Biochemist: The target is a rubrerythrin diiron-binding domain-containing protein from unclassified Bacteroidota, possibly just one domain of it, and the binder is a 67-residue minibinder.

Target: MIYNASDIILTALRIEKNGFNFYNHAQKKIEEVNIKNLLIELAKEEQRHADYFQTIEAELKKKQIISYEFDTEIIINYLADSHVFNKENMGEKLGNSINNAKEALDIALTFEKDTISFFTELGHNLEGEARNVINKIIDEERNHIKKIVLMKKELNL

Starting binder: MMTEEEKERRKEVIEIAEKLVDMMENTDDPKEKDDLHIAMSILLGMNGGDPEMHELLMEAIDIMAEQ

Here is the predicted structure of the unmutated complex.
């Protein structure tokens, strides 16, 4: 359940760890060099994100930060709970289960879409400059979608 | 090794984080502080990775701890 900032960071950490595990396991099953290299790149990026969220979570816990509770718990919790990578070990499970490049890229698109939905709802819970920053992060995630879609289009997947 | 695009993105992230810290220091509203901290945490989690960004994160956490 998401009640405060620490819960948001824990959710982001779980999602990014699963993202890393998915890409890392999926790339091992892909022979197409361009797709394999994209998945390796995305795995490295997700690993960096997970490492930094782990650091943030550890510092928040160490300092015992008292945070404001969110007003829209139902929607943000639904989006967090329905995220493809919010469940323990889902990244590894899905990565090991893919049968081809198209399936891997479709799961990657689902991950990006679910993450944007979660950040969009987070942004609705924020005001002013904080919301503007979340929107900029959402725009960056849209670039990941563009990269994946262009790869699929180039390869007729 | 960082590309020029990566260097420019890193500089942009640091500038945004510096602005967020400044705003946190100048507000009396606990909700605004929380909002700015959440935005900072997501920004740095999605883009962080160097000592300057880490120092800005620690500064933001210290401001939150004073509440």
């Amino acid at each position: 359940m998401i009640y405060n900032a620490s819960d948001i960071i824990l959710t982001a950490l779980r999602i990014e760890k699963n993202g890393f595990n998915f890409y890392n396991h999926a790339q091992k099953k892909i022979e197409e060099v361009n797709i394999k290299n994209l998945l390796i790149e995305l795995a490295k990026e997700e690993q960096r994100h997970a490492d930094y969220f782990q650091t943030i979570e550890a510092e928040l816990k160490k300092k015992q930060i008292i945070s404001y509770e969110f007003d829209t718990e139902i929607i943000i919790n639904y989006l967090a709970d329905s995220h493809v990578f919010n469940k323990e070990n889902m990244g590894e499970k899905l990565g090991n289960s893919i049968n081809n490049a198209k399936e891997a890229l479709d799961i990657a698109l689902t991950f990006e879409k679910d993450t944007i939905s979660f950040f969009t709802e987070l942004g609705h819970n924020l005001e002013g400059e904080a919301r503007n920053v979340i929107n900029k992060i959402i725009d960056e995630e849209r670039n990941h979608i563009k990269k994946i879609v262009l790869m699929k289009k180039e390869l007729n997947l | 090794m960082m590309t020029e695009e990566e260097k420019e993105r890193r500089k942009e992230v640091i500038e945004i984080a510096e602005k967020l810290v400044d705003m946190m220091e100048n507000t009396d509203d606990p909700k605004e502080k929380d909002d700015l901290h959440i935005a900072m945490s997501i920004l740095l989690g999605m883009n962080g990775g160097d000592p300057e960004m880490h120092e800005l994160l620690m500064e933001a956490i210290d401001i939150m701890a004073e509440q």

What is the site like?

Structural biologist: It is mostly helical, with hydrophobic target residues such as Ile9, Phe53, Ile56, Phe119 and Ile137 alongside charged ones such as Glu129 and Glu140. All the structures and binding effects we discuss are computed, not measured. Mutations are always in the binder, and the contact partners we name belong to the target. Each variant is compared with the parent sequence, the best design so far.

Biochemist: What comes of histidine 37 to asparagine, leucine 44 to serine and asparagine 47 to serine?

Structural biologist: His37 grazes target Ala5 and Leu60, Leu44 grazes Tyr52, and Asn47 hydrogen-bonds to Glu140. The variant ranks far worse, with no reliable binding geometry. Three smaller side chains may leave gaps.

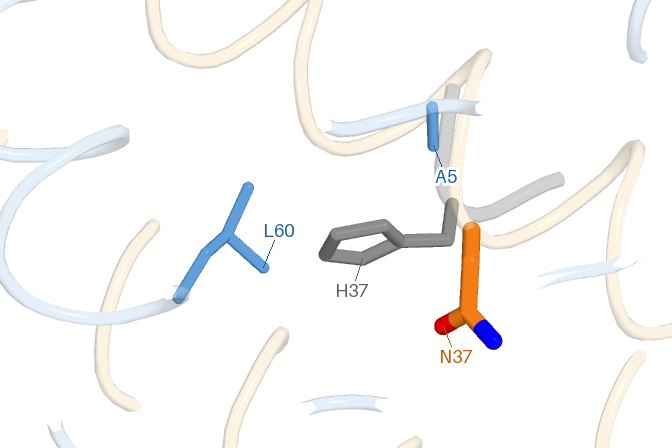
Histidine 37 to asparagine near Ala5 and Leu60, overlaid on the parent's pose, with the old side chain gray, the new orange and target residues blue. Each close-up shows one of several predicted models, with close polar atoms joined by dashes; the description keeps to bonds found in a majority of the models.

Biochemist: And lysine 31 to glutamine with aspartate 35 to asparagine?

Structural biologist: Lys31 rests against target Tyr68; Asp35 touches Leu126 and hydrogen-bonds to the Glu127 backbone. Computed binding drops sharply, leaving placement uncertain. Neutralizing Asp35 could weaken that bond.

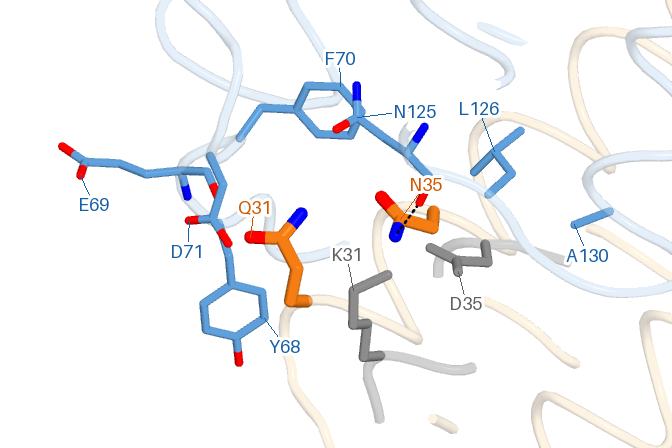
Lysine 31 to glutamine and aspartate 35 to asparagine, with target Tyr68, Asn125 and Leu126.

Biochemist: Arginine 9 to glutamine, serine 41 to lysine and glycine 49 to proline?

Structural biologist: Arg9 forms a salt bridge with target Glu140, Ser41 meets Ile9 and Ile56, and loop residue Gly49 brushes Tyr52. By the model, binding is much less likely, and no dependable pose emerges. Losing the bridge or burying lysine among isoleucines could explain it.

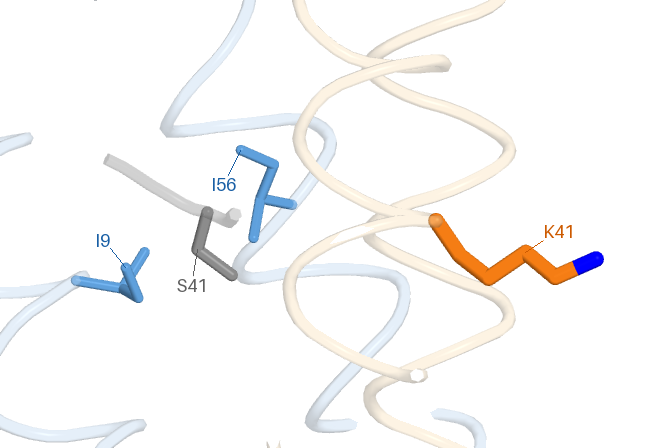
Serine 41 to lysine, overlaid on the parent's pose by target Ile9 and Ile56.

Biochemist: How about methionine 46 to tyrosine and isoleucine 61 to leucine?

Structural biologist: Met46 nestles among target His49, Phe53, Phe119 and Ile137; Ile61 contacts Glu59, Lys63 and Ile65. This ranks much worse, without a credible pose. A rigid ring may not fit where flexible methionine does.

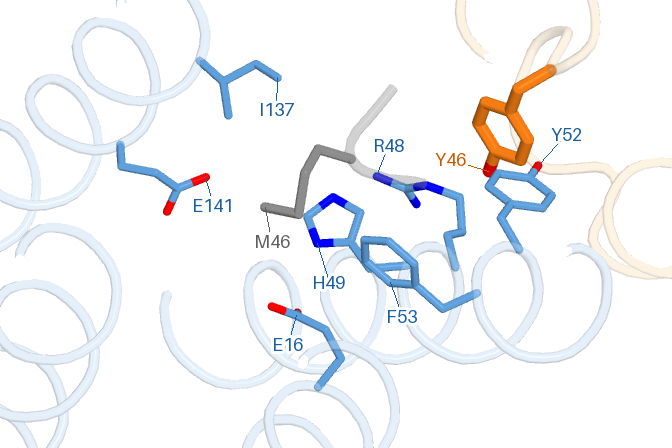
Methionine 46 to tyrosine, overlaid on the parent's pose by target His49, Phe53 and Ile137.

Biochemist: Serine 41 to threonine, isoleucine 42 to methionine and methionine 46 to lysine?

Structural biologist: Ser41 faces target Ile9 and Ile56, while Ile42 and Met46 share Phe53, Phe119 and Ile137. Computed binding falls steeply, and the complex is unresolved. Charge in that oily pocket is a plausible cause.

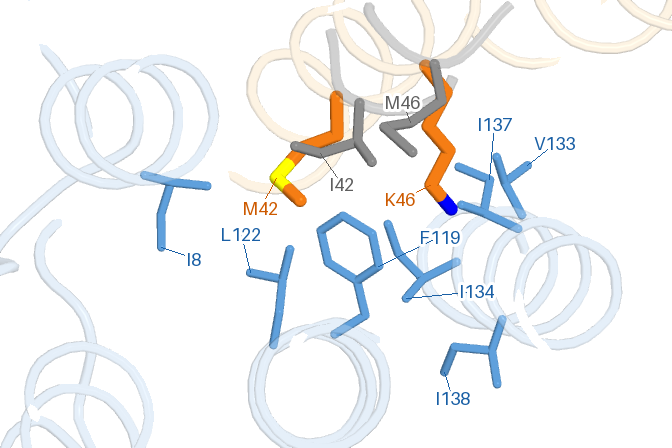
Isoleucine 42 to methionine and methionine 46 to lysine, overlaid on the parent's pose by target Phe119 and Ile137.

Biochemist: Lysine 19 to leucine, serine 41 to leucine and methionine 53 to tyrosine?

Structural biologist: Lys19 pairs with target Glu129, Ser41 touches Ile9 and Ile56, and Met53 has no consistent partner. The variant ranks better and becomes the parent sequence. Leu41 keeps both isoleucines and adds Leu60, Leu19 touches Glu129 without a salt bridge, and Tyr53 skims Tyr52. Filling the hydrophobic patch probably helps, though no mutation is isolated.

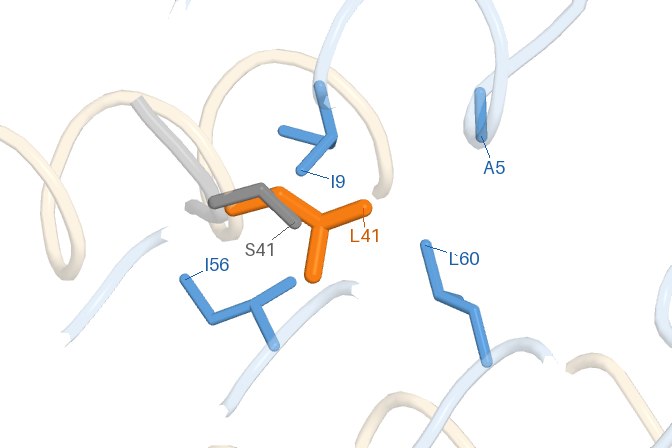
Serine 41 to leucine, with target Ile9, Ile56 and Leu60.

Biochemist: What of leucine 41 to tyrosine, glycine 45 to alanine and alanine 65 to glycine?

Structural biologist: Leu41 covers target Ile9, Ile56 and Leu60; Gly45 lightly touches His49, Tyr52, Phe53 and Ile56; Ala65 brushes Ile65. It ranks far worse and has no trustworthy pose. Extra bulk at 41 or 45 may push the helix away.

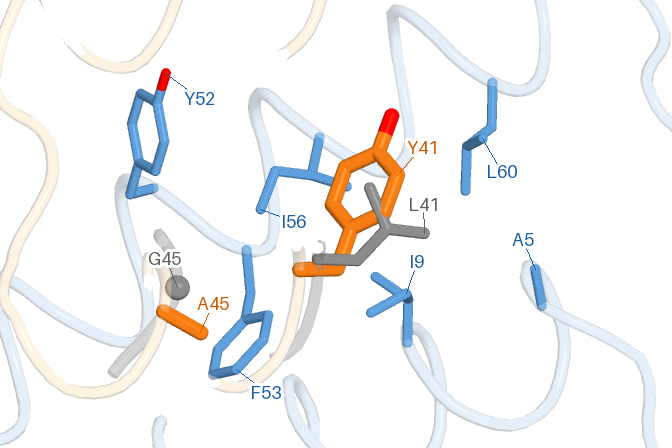
Leucine 41 to tyrosine and glycine 45 to alanine, overlaid on the parent's pose by target Ile9, Phe53 and Ile56.

Biochemist: Glutamate 12 to aspartate, leucine 43 to asparagine and tyrosine 53 to histidine?

Structural biologist: Leu43 leans on target Val133, while Glu12 and Tyr53 only graze Lys136 and Tyr52, respectively. The model finds binding far less likely and cannot place the binder confidently. Polar asparagine presumably suits valine poorly.

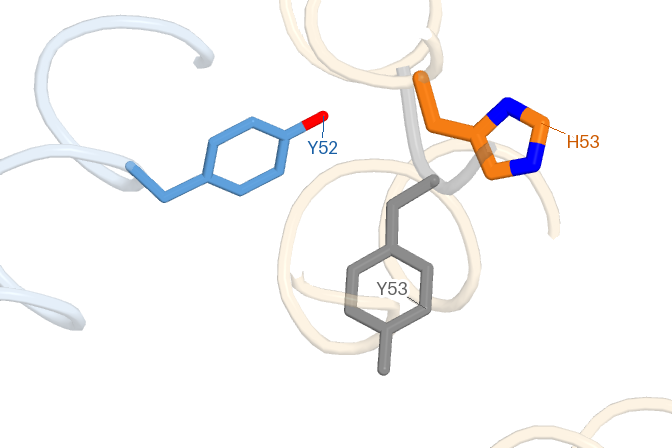
Tyrosine 53 to histidine, overlaid on the parent's pose by target Tyr52.

Biochemist: Leucine 43 to tryptophan, glycine 45 to tryptophan and methionine 58 to glutamate?

Structural biologist: Leu43 contacts target Val133, Gly45 skirts Tyr52 and Phe53, and Met58 touches Glu59. Computed binding goes far down, with no convincing pose. The tryptophans may crowd the interface, and Glu58 could repel Glu59.

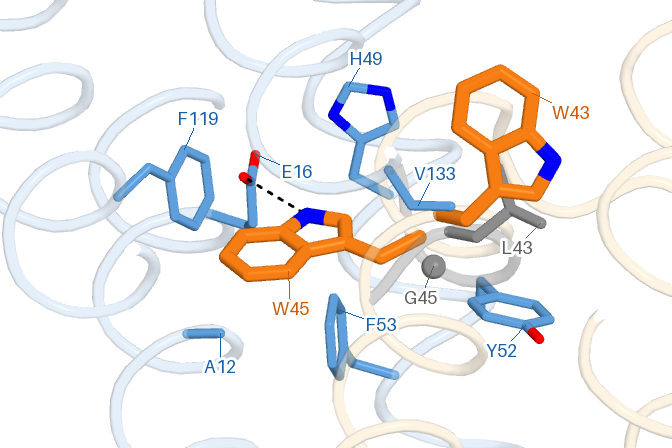
Leucine 43 to tryptophan and glycine 45 to tryptophan, with target Tyr52, Phe53 and Val133.

Biochemist: Glutamate 8 to lysine with histidine 37 to phenylalanine?

Structural biologist: Glu8 has no steady partner, and His37 just reaches target Ala5 and Leu60. Computed binding goes up, making this the parent sequence. Phe37 settles against Ala5, Leu60 and Tyr68, and binder Asn47 gains a backbone hydrogen bond to target Arg48. Lys8 still makes no lasting contact, so the nonpolar ring is the likelier contributor.

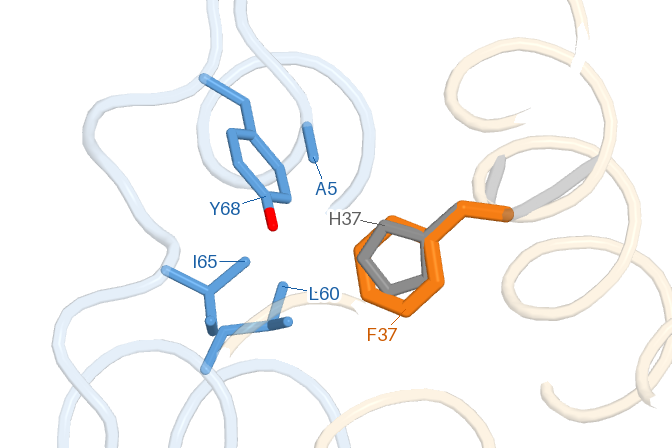
Histidine 37 to phenylalanine, with target Ala5, Leu60 and Tyr68.

Biochemist: Leucine 19 to proline and leucine 36 to valine?

Structural biologist: Leu19 lies against target Glu129; Leu36 skims Glu129 and Ala130. The ranking is about the same, so the parent stays. Pro19 loses its contact and Val36 still skims Ala130, suggesting both positions are peripheral.

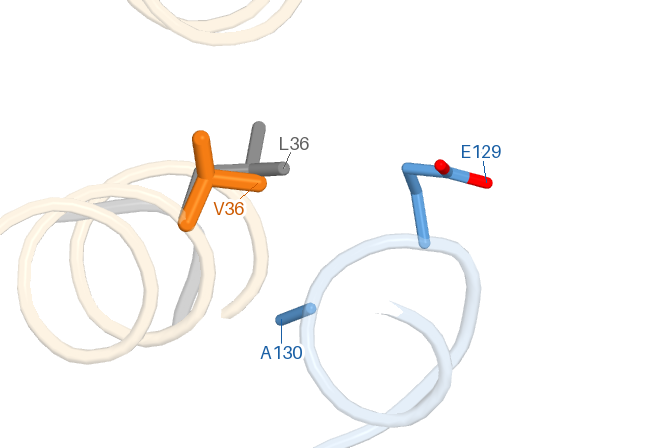
Leucine 36 to valine, with target Glu129 and Ala130.

Biochemist: Glycine 45 to methionine, glycine 49 to serine and methionine 64 to phenylalanine?

Structural biologist: Both glycines brush target Tyr52, and Met64 touches Tyr68. The variant ranks far worse, its pose uncertain. As with alanine and tryptophan, position 45 may lack room for a side chain.

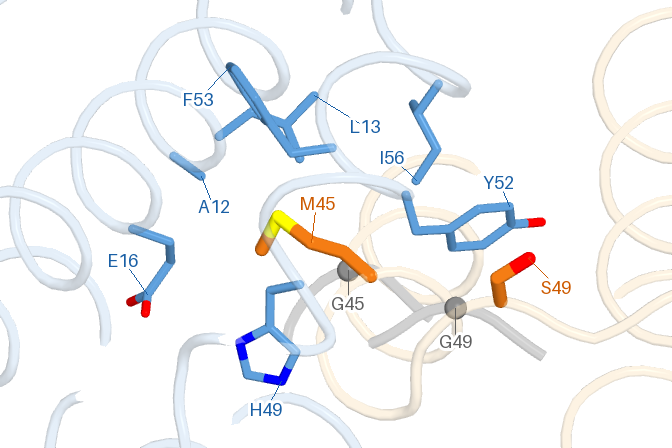
Glycine 45 to methionine and glycine 49 to serine, with target His49, Tyr52 and Phe53.

Biochemist: Lysine 31 to isoleucine, leucine 43 to valine and asparagine 47 to valine?

Structural biologist: Lys31 now hydrogen-bonds to the target's Asn125 backbone, Leu43 contacts Val133 and Ile137, and Asn47's backbone bonds to Arg48. Binding becomes much less likely by the model, with no firm pose. Isoleucine cannot make lysine's bond, and beta-branched residues may strain this helix.

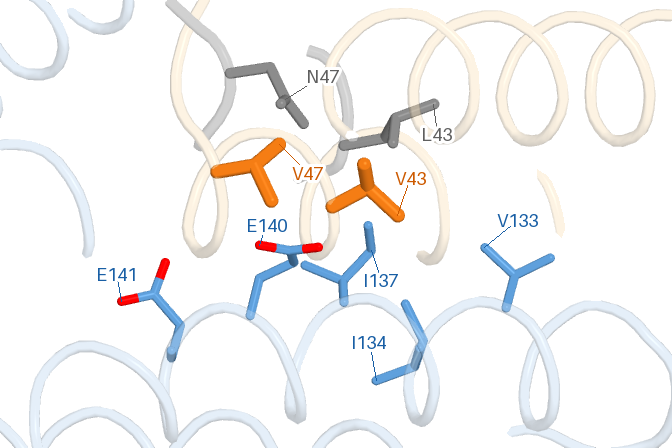
Leucine 43 to valine and asparagine 47 to valine, with target Val133, Ile137 and Glu140.

Biochemist: Isoleucine 16 to threonine, glycine 49 to proline and histidine 54 to threonine?

Structural biologist: Ile16 contacts target Val133 and Lys136, Gly49 grazes Tyr52, and His54 touches Glu59 while its backbone bonds to Tyr52. Computed binding is essentially unchanged, and the parent is kept. Pro49 meets Arg48 and Tyr52, and Thr54 adds a hydrogen bond to Tyr52, perhaps offsetting Thr16's reduced contact. Proline 49 thus seems an unlikely cause of the earlier drop.

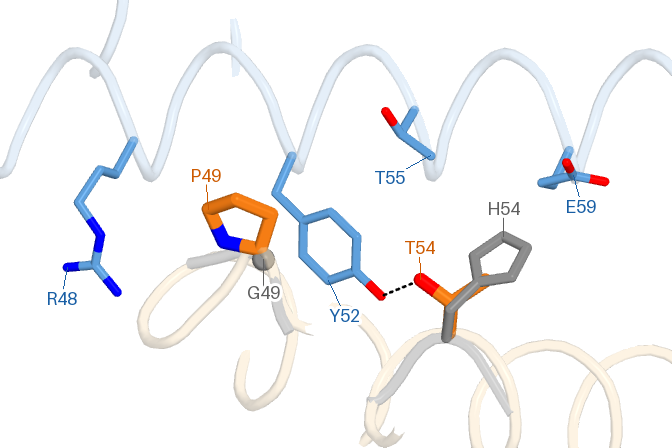
Glycine 49 to proline and histidine 54 to threonine, with target Arg48, Tyr52 and Glu59.

Biochemist: Aspartate 34 to asparagine, glycine 49 to glutamate and histidine 54 to aspartate?

Structural biologist: Asp34 currently lacks a steady partner, while Gly49 and His54 adjoin target Tyr52. This ranks better and is carried forward. Asn34 touches Ile2 and hydrogen-bonds to the Tyr3 backbone, Glu49 lies against Tyr52, and Asp54 adds a hydrogen bond to it. Thr54 made such a bond without a net gain, so engaging the target's N-terminus may matter, though credit remains shared.

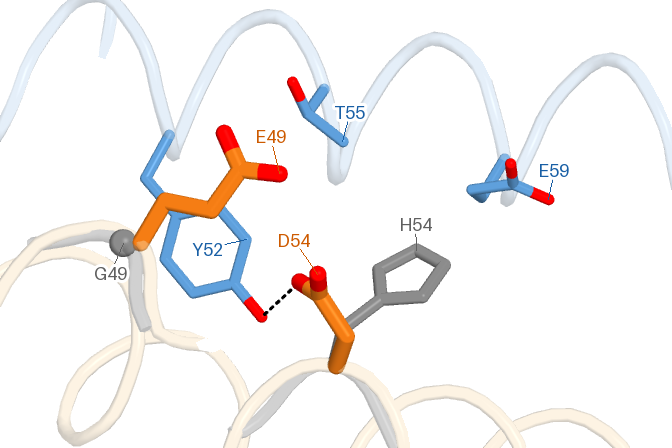
Glycine 49 to glutamate and histidine 54 to aspartate, with target Tyr52, Thr55 and Glu59.

Biochemist: Leucine 41 to aspartate with glutamate 49 to alanine?

Structural biologist: Leu41 sits on target Ile9, Ile56 and Leu60, and Glu49 on Tyr52. Computed binding plunges. The binder shifts to a different pose, where Asp41 pairs with Lys113 and bonds to Ser117 but lies near like-charged Asp114. The original hydrophobic patch probably cannot accommodate a charge.

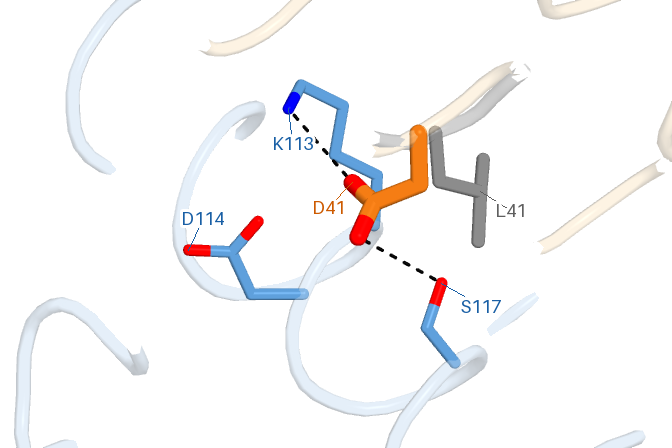
Leucine 41 to aspartate, with the old binder overlaid on the new pose by target Lys113, Asp114 and Ser117.

Biochemist: Asparagine 26 to serine and glutamate 66 to asparagine?

Structural biologist: Neither touches the target consistently. The variant ranks about level and is not adopted. The replacements also lack steady contacts, which probably explains it.

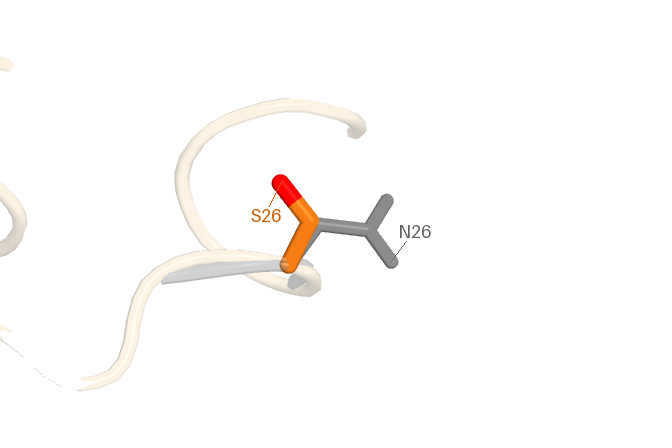
Asparagine 26 to serine, with no target residue close enough to draw.

Biochemist: Aspartate 35 to glutamate, methionine 46 to arginine and glutamate 49 to aspartate?

Structural biologist: Asp35 bonds to the target's Glu127 backbone, Met46 contacts Phe53, Phe119 and Ile137 plus Glu16 and Glu141, and Glu49 touches Tyr52. It ranks far worse, without a reliable pose. Despite the nearby glutamates, the pocket may disfavor arginine, and Glu35 may overshoot its partner.

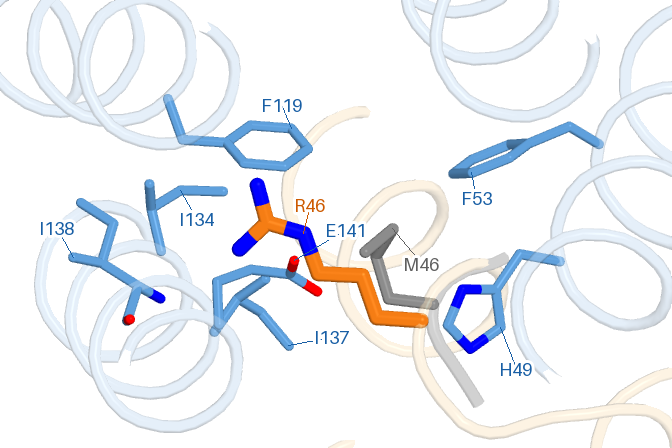
Methionine 46 to arginine, overlaid on the parent's pose by target Phe53, Phe119 and Glu141.

Biochemist: Which design comes out on top?

Structural biologist: The one carrying Lys8, Leu19, Asn34, Phe37, Leu41, Glu49, Tyr53 and Asp54. It ranks far better than the start, with a confidently predicted interface.

Its sequence: MMTEEEKKRRKEVIEIAELLVDMMENTDDPKEKNDLFIAMLILLGMNGEDPEYDELLMEAIDIMAEQ

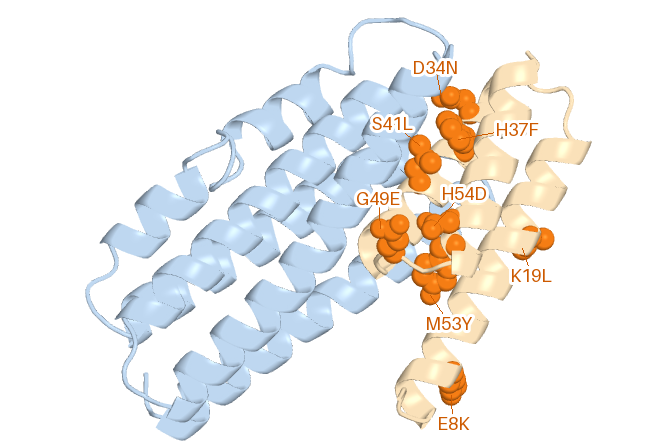
The final complex, with the target pale blue, the binder pale orange and side chains differing from the start as orange spheres.

Biochemist: So what does this target want?

Structural biologist: The predictions favor a hydrophobic face on the binder's second helix: Phe37 and Leu41 over the patch around target Leu60, Ile42 and Met46 against Phe53, Phe119 and Ile137, Leu43 on Val133, and tiny Gly45 where space looks tight. Around it, they favor polar anchors: binder Arg9 to target Glu140, Asn34 and Asp35 to the target backbone, and Asp54 to Tyr52. Binder positions 19, 26, 36 and 66 look tolerant. Since mutations come in groups, individual roles remain inferences, but the predictions argue against charges or large rings at 41 and 46, any side chain at 45, and replacing Asp35 or Leu43.